# Mutating a minibinder against an ester cyclase

The target is an ester cyclase from a Gammaproteobacteria bacterium.

Target sequence: MSRQRAEEVMRRYLTEVVGEGKLELIDELAAEDMVDHTQTIPGRAGLVAHVKSFRERNRDVELNVERIIASDDEVVGIWTWRATHSTDMYGVPPLGAKLEVRVASIFRLRDGMVIEYEVISDALTGFRRMGADVEIRPASATRLSRRALGRGA

Starting binder: HTRIIVVITPEAVTVFMEQRGYVGEVRVVPFDRPVDVAALSEGDLVRLANRALEAARDDFARFGEAVRRQ

Modelled complex:
Amino acid sequence: MSRQRAEEVMRRYLTEVVGEGKLELIDELAAEDMVDHTQTIPGRAGLVAHVKSFRERNRDVELNVERIIASDDEVVGIWTWRATHSTDMYGVPPLGAKLEVRVASIFRLRDGMVIEYEVISDALTGFRRMGADVEIRPASATRLSRRALGRGA
Amino acid sequence: HTRIIVVITPEAVTVFMEQRGYVGEVRVVPFDRPVDVAALSEGDLVRLANRALEAARDDFARFGEAVRRQ
């Protein structure tokens, strides 16, 4: 029962809330004081703001739920969204790229209500597909220190 | 064009956007414990970059709006 309920909560969130924009359903799915690890706005209001922001940026999106994996108190939804980059998105001007972003949404539940939210996405690929030049710079060690320790190039 | 710089130090991953000669505000995502940067794999670098990019999305959006007003 708890596992079935966790799966149902995630499925309704992805399809009805994210996909169809039924933001009012979040009141039925999530605790008011839930913790959102991906937003600065606390509680359920943060989750509402998160979904609203996604939908405003992705009005013509195609959304596909790939799989849902649930336990009694935790559920992961793996899904993708596809869109054409036709508007400014996260600061990147539109170059018309076709975007496909795979997302893992993670809920922890208590008594069938979401109390914690986390999301993982392939943001790096997404920004590069939009045309951003993303450079990753690990902190450099001095080459002199590496040579002194006998490290090769 | 749009550039994003992700800097990984032992203390944090940091990120900022540069566009049209303007430089956006720096977002810092600190680590709980110092990281041995030299030991990070390519997959680790991608994972940390994804974390920084996720944290900075709204900063980037505000920056892009500000640049367009120029």

All structures and binding outcomes described here are computed predictions, not measurements.

## Trial 1: Ile8Arg

Against the target, the Ile8Arg form is predicted to perform on a par with the baseline, the best design so far, which here is the starting binder. Position 8, on the binder's first strand, keeps its backbone hydrogen bonds to target Arg137 and Ala139, which need no particular side chain. Arginine adds packing on target Pro138, but binder Val37 loses it. The baseline stays.

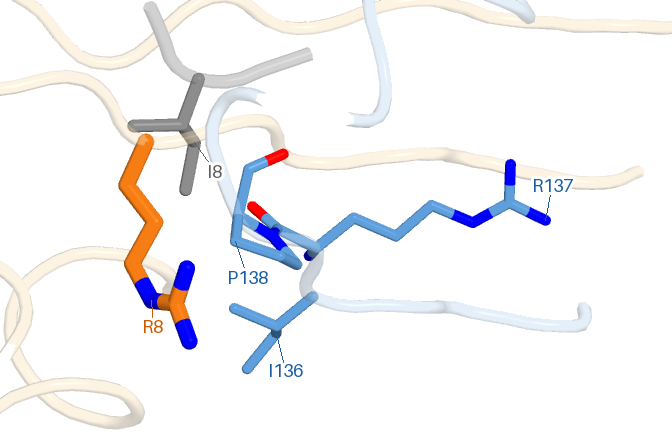
Ile8Arg beside target Ile136, Arg137 and Pro138, with the old side chain gray, the new one orange and target residues blue. Here and below, any dashes link polar atoms that lie close in one sampled model; only those that persist from model to model count as bonds in the text.

## Trial 2: Glu54Lys

What Glu54Lys produces is far weaker predicted binding. On the binder's helix, glutamate hydrogen-bonds to target Ser121 and packs on Ala123, whereas lysine only rests against Val119. Reversing the charge and removing a hydrogen-bond acceptor probably both hurt, and Glu54 stays.

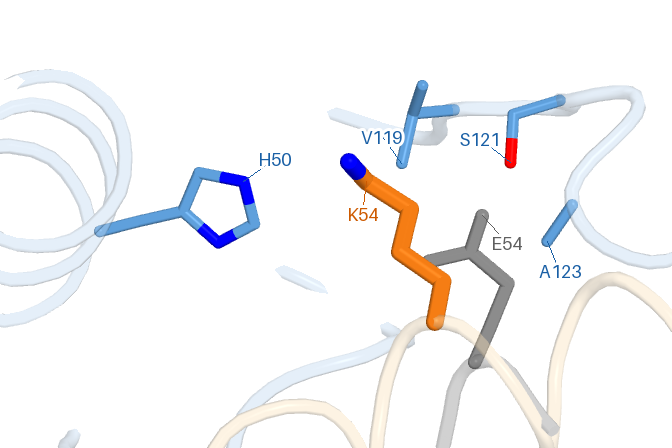
Glu54Lys with target His50, Val119, Ser121 and Ala123.

## Trial 3: Phe60Lys

When Phe60Lys is introduced, modelled binding declines sharply. The helix's phenylalanine packs on target Phe127, but lysine lies against Tyr90 instead, and the whole binder shifts. A charged side chain seems a poor partner for the greasy Phe127 ring. The mutation is dropped.

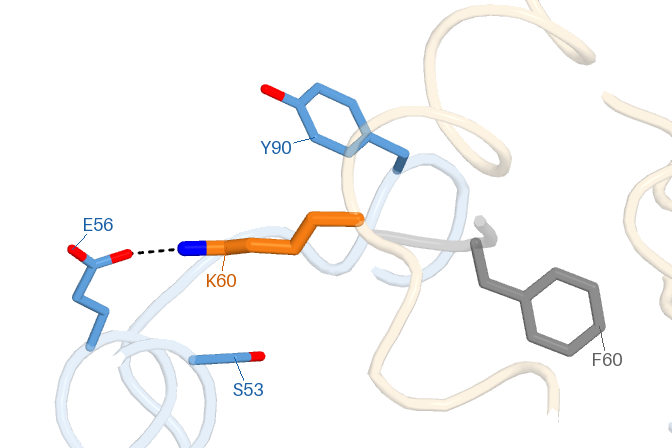
Phe60Lys with target Ser53, Glu56 and Tyr90, the old binder laid onto the new pose.

## Trial 4: Ala49Ile

Consider Ala49Ile: predicted affinity is essentially neither raised nor lowered. The larger helix residue keeps alanine's contact with target Ile136 and also reaches Leu124. Binder Val46 meanwhile loses Leu124, so the extra bulk may just redistribute the packing. The baseline keeps Ala49.

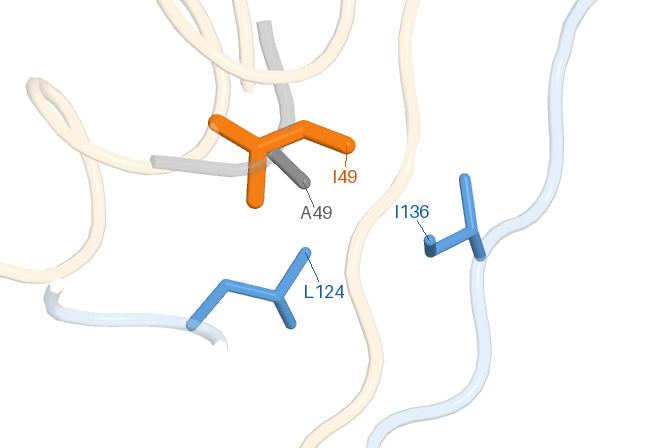
Ala49Ile with target Leu124 and Ile136.

## Trial 5: Phe60Leu

For Phe60Leu, the model expects binding to rise. Leucine packs on target Phe127 as phenylalanine did, while binder Ala61 now meets target Tyr90 and binder Ile4 meets Ala132. Unlike lysine, leucine keeps the site hydrophobic, and its smaller size may let nearby residues settle closer. This design becomes the baseline.

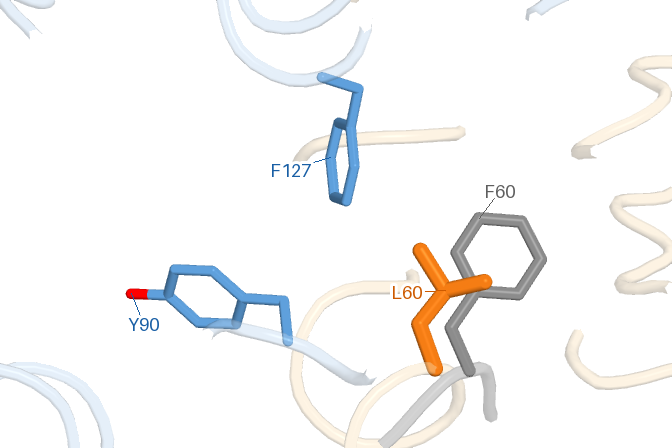
Phe60Leu with target Tyr90 and Phe127.

## Trial 6: Ala55Arg

With Ala55Arg, the binder is predicted to hold the target more tightly. Alanine, on the helix, only grazes target Thr38, while arginine is long enough to form a salt bridge with Glu118. That new charge pair likely explains the gain, and Arg55 joins Leu60 in the baseline.

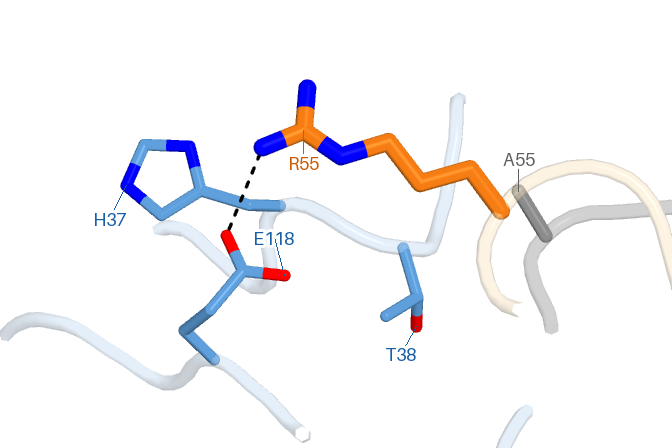
Ala55Arg with target His37, Thr38 and Glu118.

## Trial 7: Ile4Trp

Against the target, the Ile4Trp form performs worse than the baseline in the prediction. Isoleucine, on the first strand, packs on target Phe127, Ala132 and Val134. Tryptophan keeps these contacts and adds Tyr90, but binder Thr2 loses its packing on target Ala132 and its backbone hydrogen bond to Asp133. The bulky ring may pry the end of the strand away, and it is not kept.

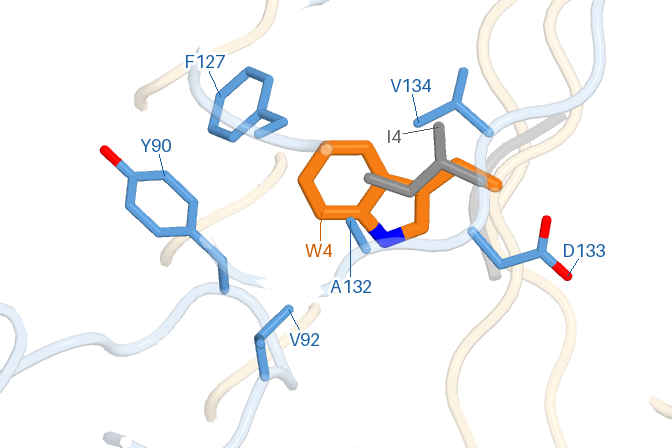
Ile4Trp with target Tyr90, Phe127, Ala132 and Val134.

## Trial 8: Arg57Tyr

Arg57Tyr in the binder yields weaker predicted binding. The helix's arginine lies against target Tyr90 and Phe127. Tyrosine keeps Phe127 but trades Tyr90 for the target's own Arg57. A rigid ring may be less able than a long, flexible chain to fit between the two aromatic residues. The baseline is unchanged.

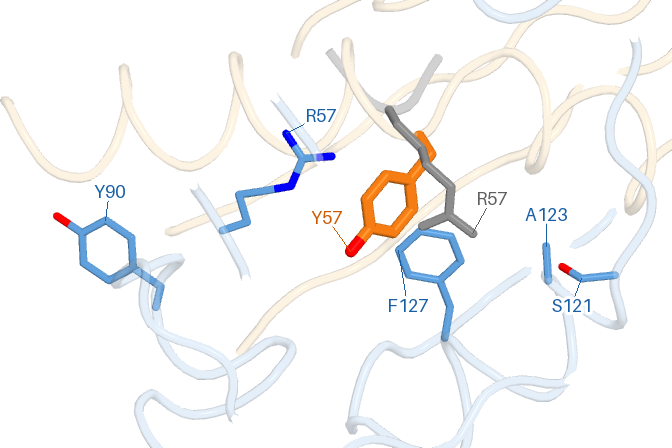
Binder Arg57Tyr with target Arg57, Tyr90 and Phe127.

## Trial 9: Val7Ala

When Val7Ala is introduced, predicted binding holds steady. In this baseline, the strand's valine only brushes target Arg137 and Ala139, and alanine is similarly marginal beside Arg137 and Thr142. There seems to be little packing to lose, and Val7 remains.

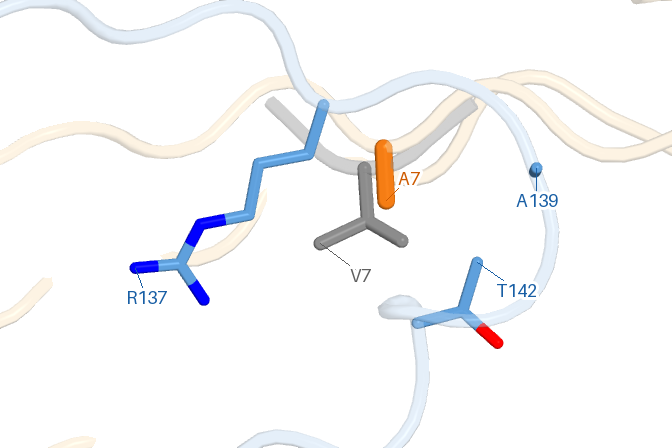
Val7Ala with target Arg137, Ala139 and Thr142.

## Trial 10: Ile4Met

Consider Ile4Met, which leaves computed affinity about where it was. Methionine reproduces isoleucine's packing on target Phe127, Ala132 and Val134, along with the backbone hydrogen bonds to Asp133 and Glu135. This flexible hydrophobic chain apparently fits where tryptophan is too large. The baseline keeps Ile4.

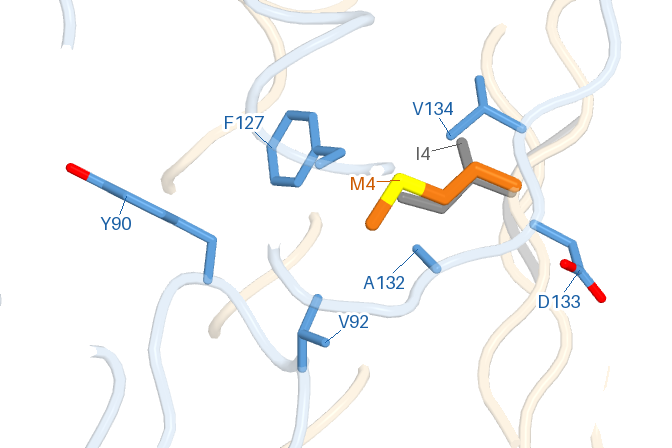
Ile4Met with target Phe127, Ala132, Asp133 and Val134.

## Trial 11: Glu54Gln

For Glu54Gln, the model expects binding to fall. In this baseline, glutamate packs on target Val119 and hydrogen-bonds to Ser121. Glutamine keeps that bond, adds others to the backbone of Val119 and Ser121, and packs on Ile120, while binder Asp58 loses a hydrogen bond to target Ser53.

The contacts at position 54 alone do not explain the decline. Since lysine also fares worse, the negative charge may matter, and Glu54 stays.

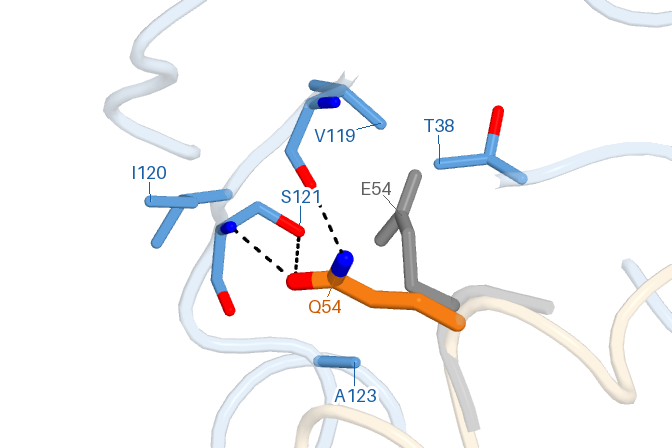
Glu54Gln with target Val119, Ile120 and Ser121.

## Trial 12: Ile5Phe

With Ile5Phe, the binder is predicted to hold the target more loosely. This strand position packs on target Arg137 in both forms, and the ring also reaches Glu135, though binder Ile4 loses target Ala132. The cause is unclear, but a ring may suit this charged surface poorly, and isoleucine's branched shape favors a strand. Ile5 is retained.

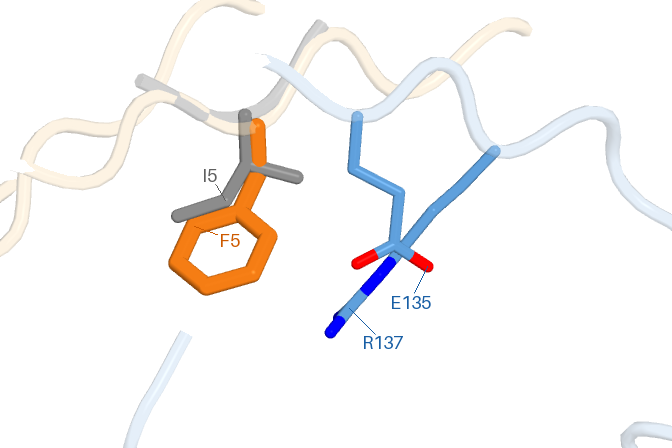
Ile5Phe with target Glu135 and Arg137.

## Trial 13: Arg57Pro

Against the target, the binder's Arg57Pro form is predicted to perform worse than the baseline. Proline still touches target Tyr90 but loses arginine's contact with Phe127. Its shorter reach may be responsible, and proline also tends to disrupt helices. The mutation is discarded.

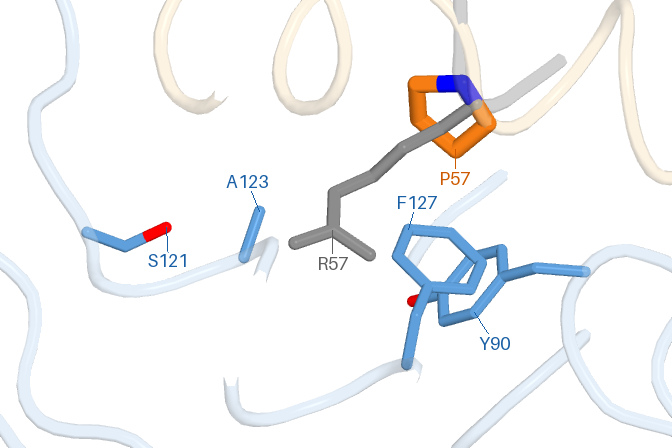
Arg57Pro with target Tyr90, Ser121, Ala123 and Phe127.

## Trial 14: Ala38Gly

What Ala38Gly produces is essentially unaltered predicted binding. Neither residue at this binder loop position makes lasting contact with the target, so removing a methyl group plausibly costs little. The baseline keeps alanine.

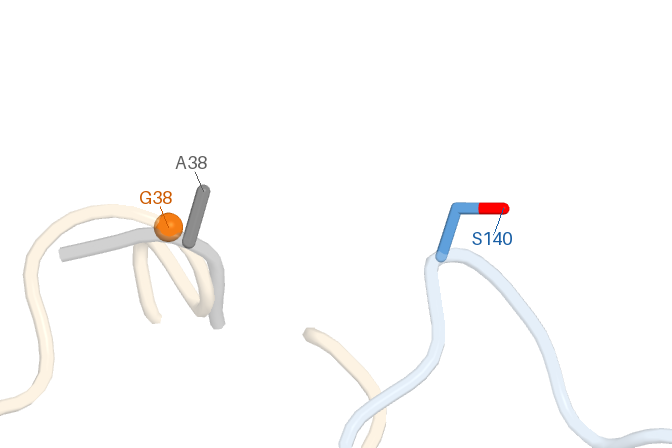
Ala38Gly with target Ser140.

## Trial 15: Arg57Ala

When Arg57Ala is introduced into the binder, modelled binding declines. Like proline, alanine keeps target Tyr90 and loses Phe127. Alanine suits helices well, so helix disruption cannot explain every loss at this position. Tyrosine, proline and alanine each touch only one of the two target rings, suggesting that arginine's reach helps in this baseline. Arginine stays.

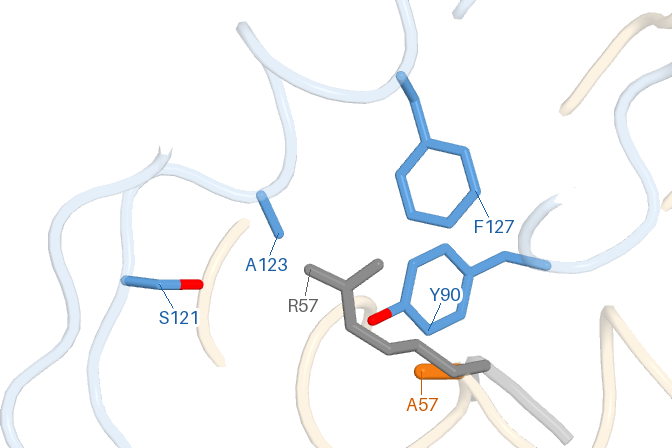
Arg57Ala with target Tyr90, Ser121, Ala123 and Phe127.

## Trial 16: Asp59Leu

Consider Asp59Leu: relative to the baseline, predicted affinity is raised. Aspartate has no stable target contact, whereas leucine packs on target Thr40. Neighboring binder Asp58 gives up its hydrogen bond to target Ser53 but gains packing on Gln39 and a hydrogen bond to the Thr40 backbone. Binder Arg55 also packs on target His37. The nonpolar side chain seems to help seat the helix against this target loop, and it is carried forward.

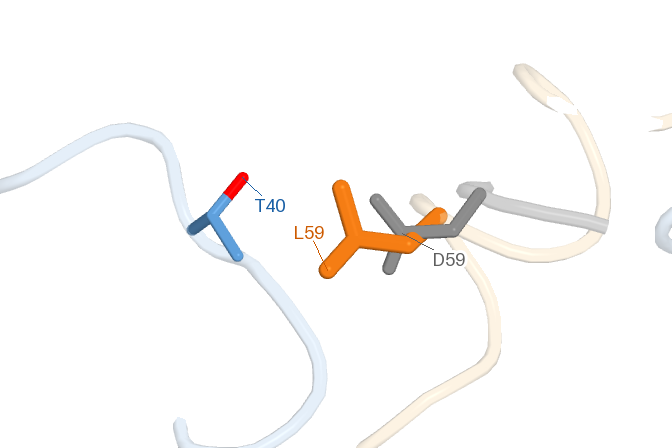
Asp59Leu with target Thr40.

## The final design and what the target favors

The best design combines Phe60Leu, Ala55Arg and Asp59Leu. It is predicted to bind far better than the starting binder, with a confidently modelled interface.

Final binder: HTRIIVVITPEAVTVFMEQRGYVGEVRVVPFDRPVDVAALSEGDLVRLANRALERARDLLARFGEAVRRQ

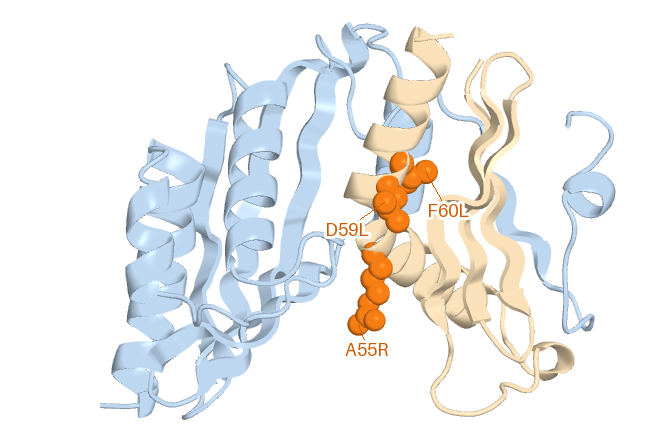
The final complex, with the target pale blue, the binder pale orange and the side chains that differ from the start as orange spheres.

The predictions favor a binder that engages the target with both a strand and a helix. Binder positions 2, 4, 6 and 8 make backbone hydrogen bonds along the target from Asp133 to Ala139. Position 4 suits a medium-sized hydrophobic residue, such as isoleucine or methionine, against target Phe127 and Val134, and position 5 prefers isoleucine to phenylalanine.

On the helix, the predictions favor leucine at 60 against target Phe127, leucine at 59 against Thr40, arginine at 55 for Glu118, and glutamate at 54 for Ser121. Arginine is preferred at 57, although in the final model it packs only on target Tyr90. Binder Asn50 and Leu53, never varied, also engage target Ala123 and Leu124. Binder positions 7, 8, 38 and 49 tolerate the one substitution tried at each.

The changes to avoid, according to the predictions, are above all lysine at 54 or 60, followed by glutamine at 54, tryptophan at 4, phenylalanine at 5, and tyrosine, proline or alanine at 57.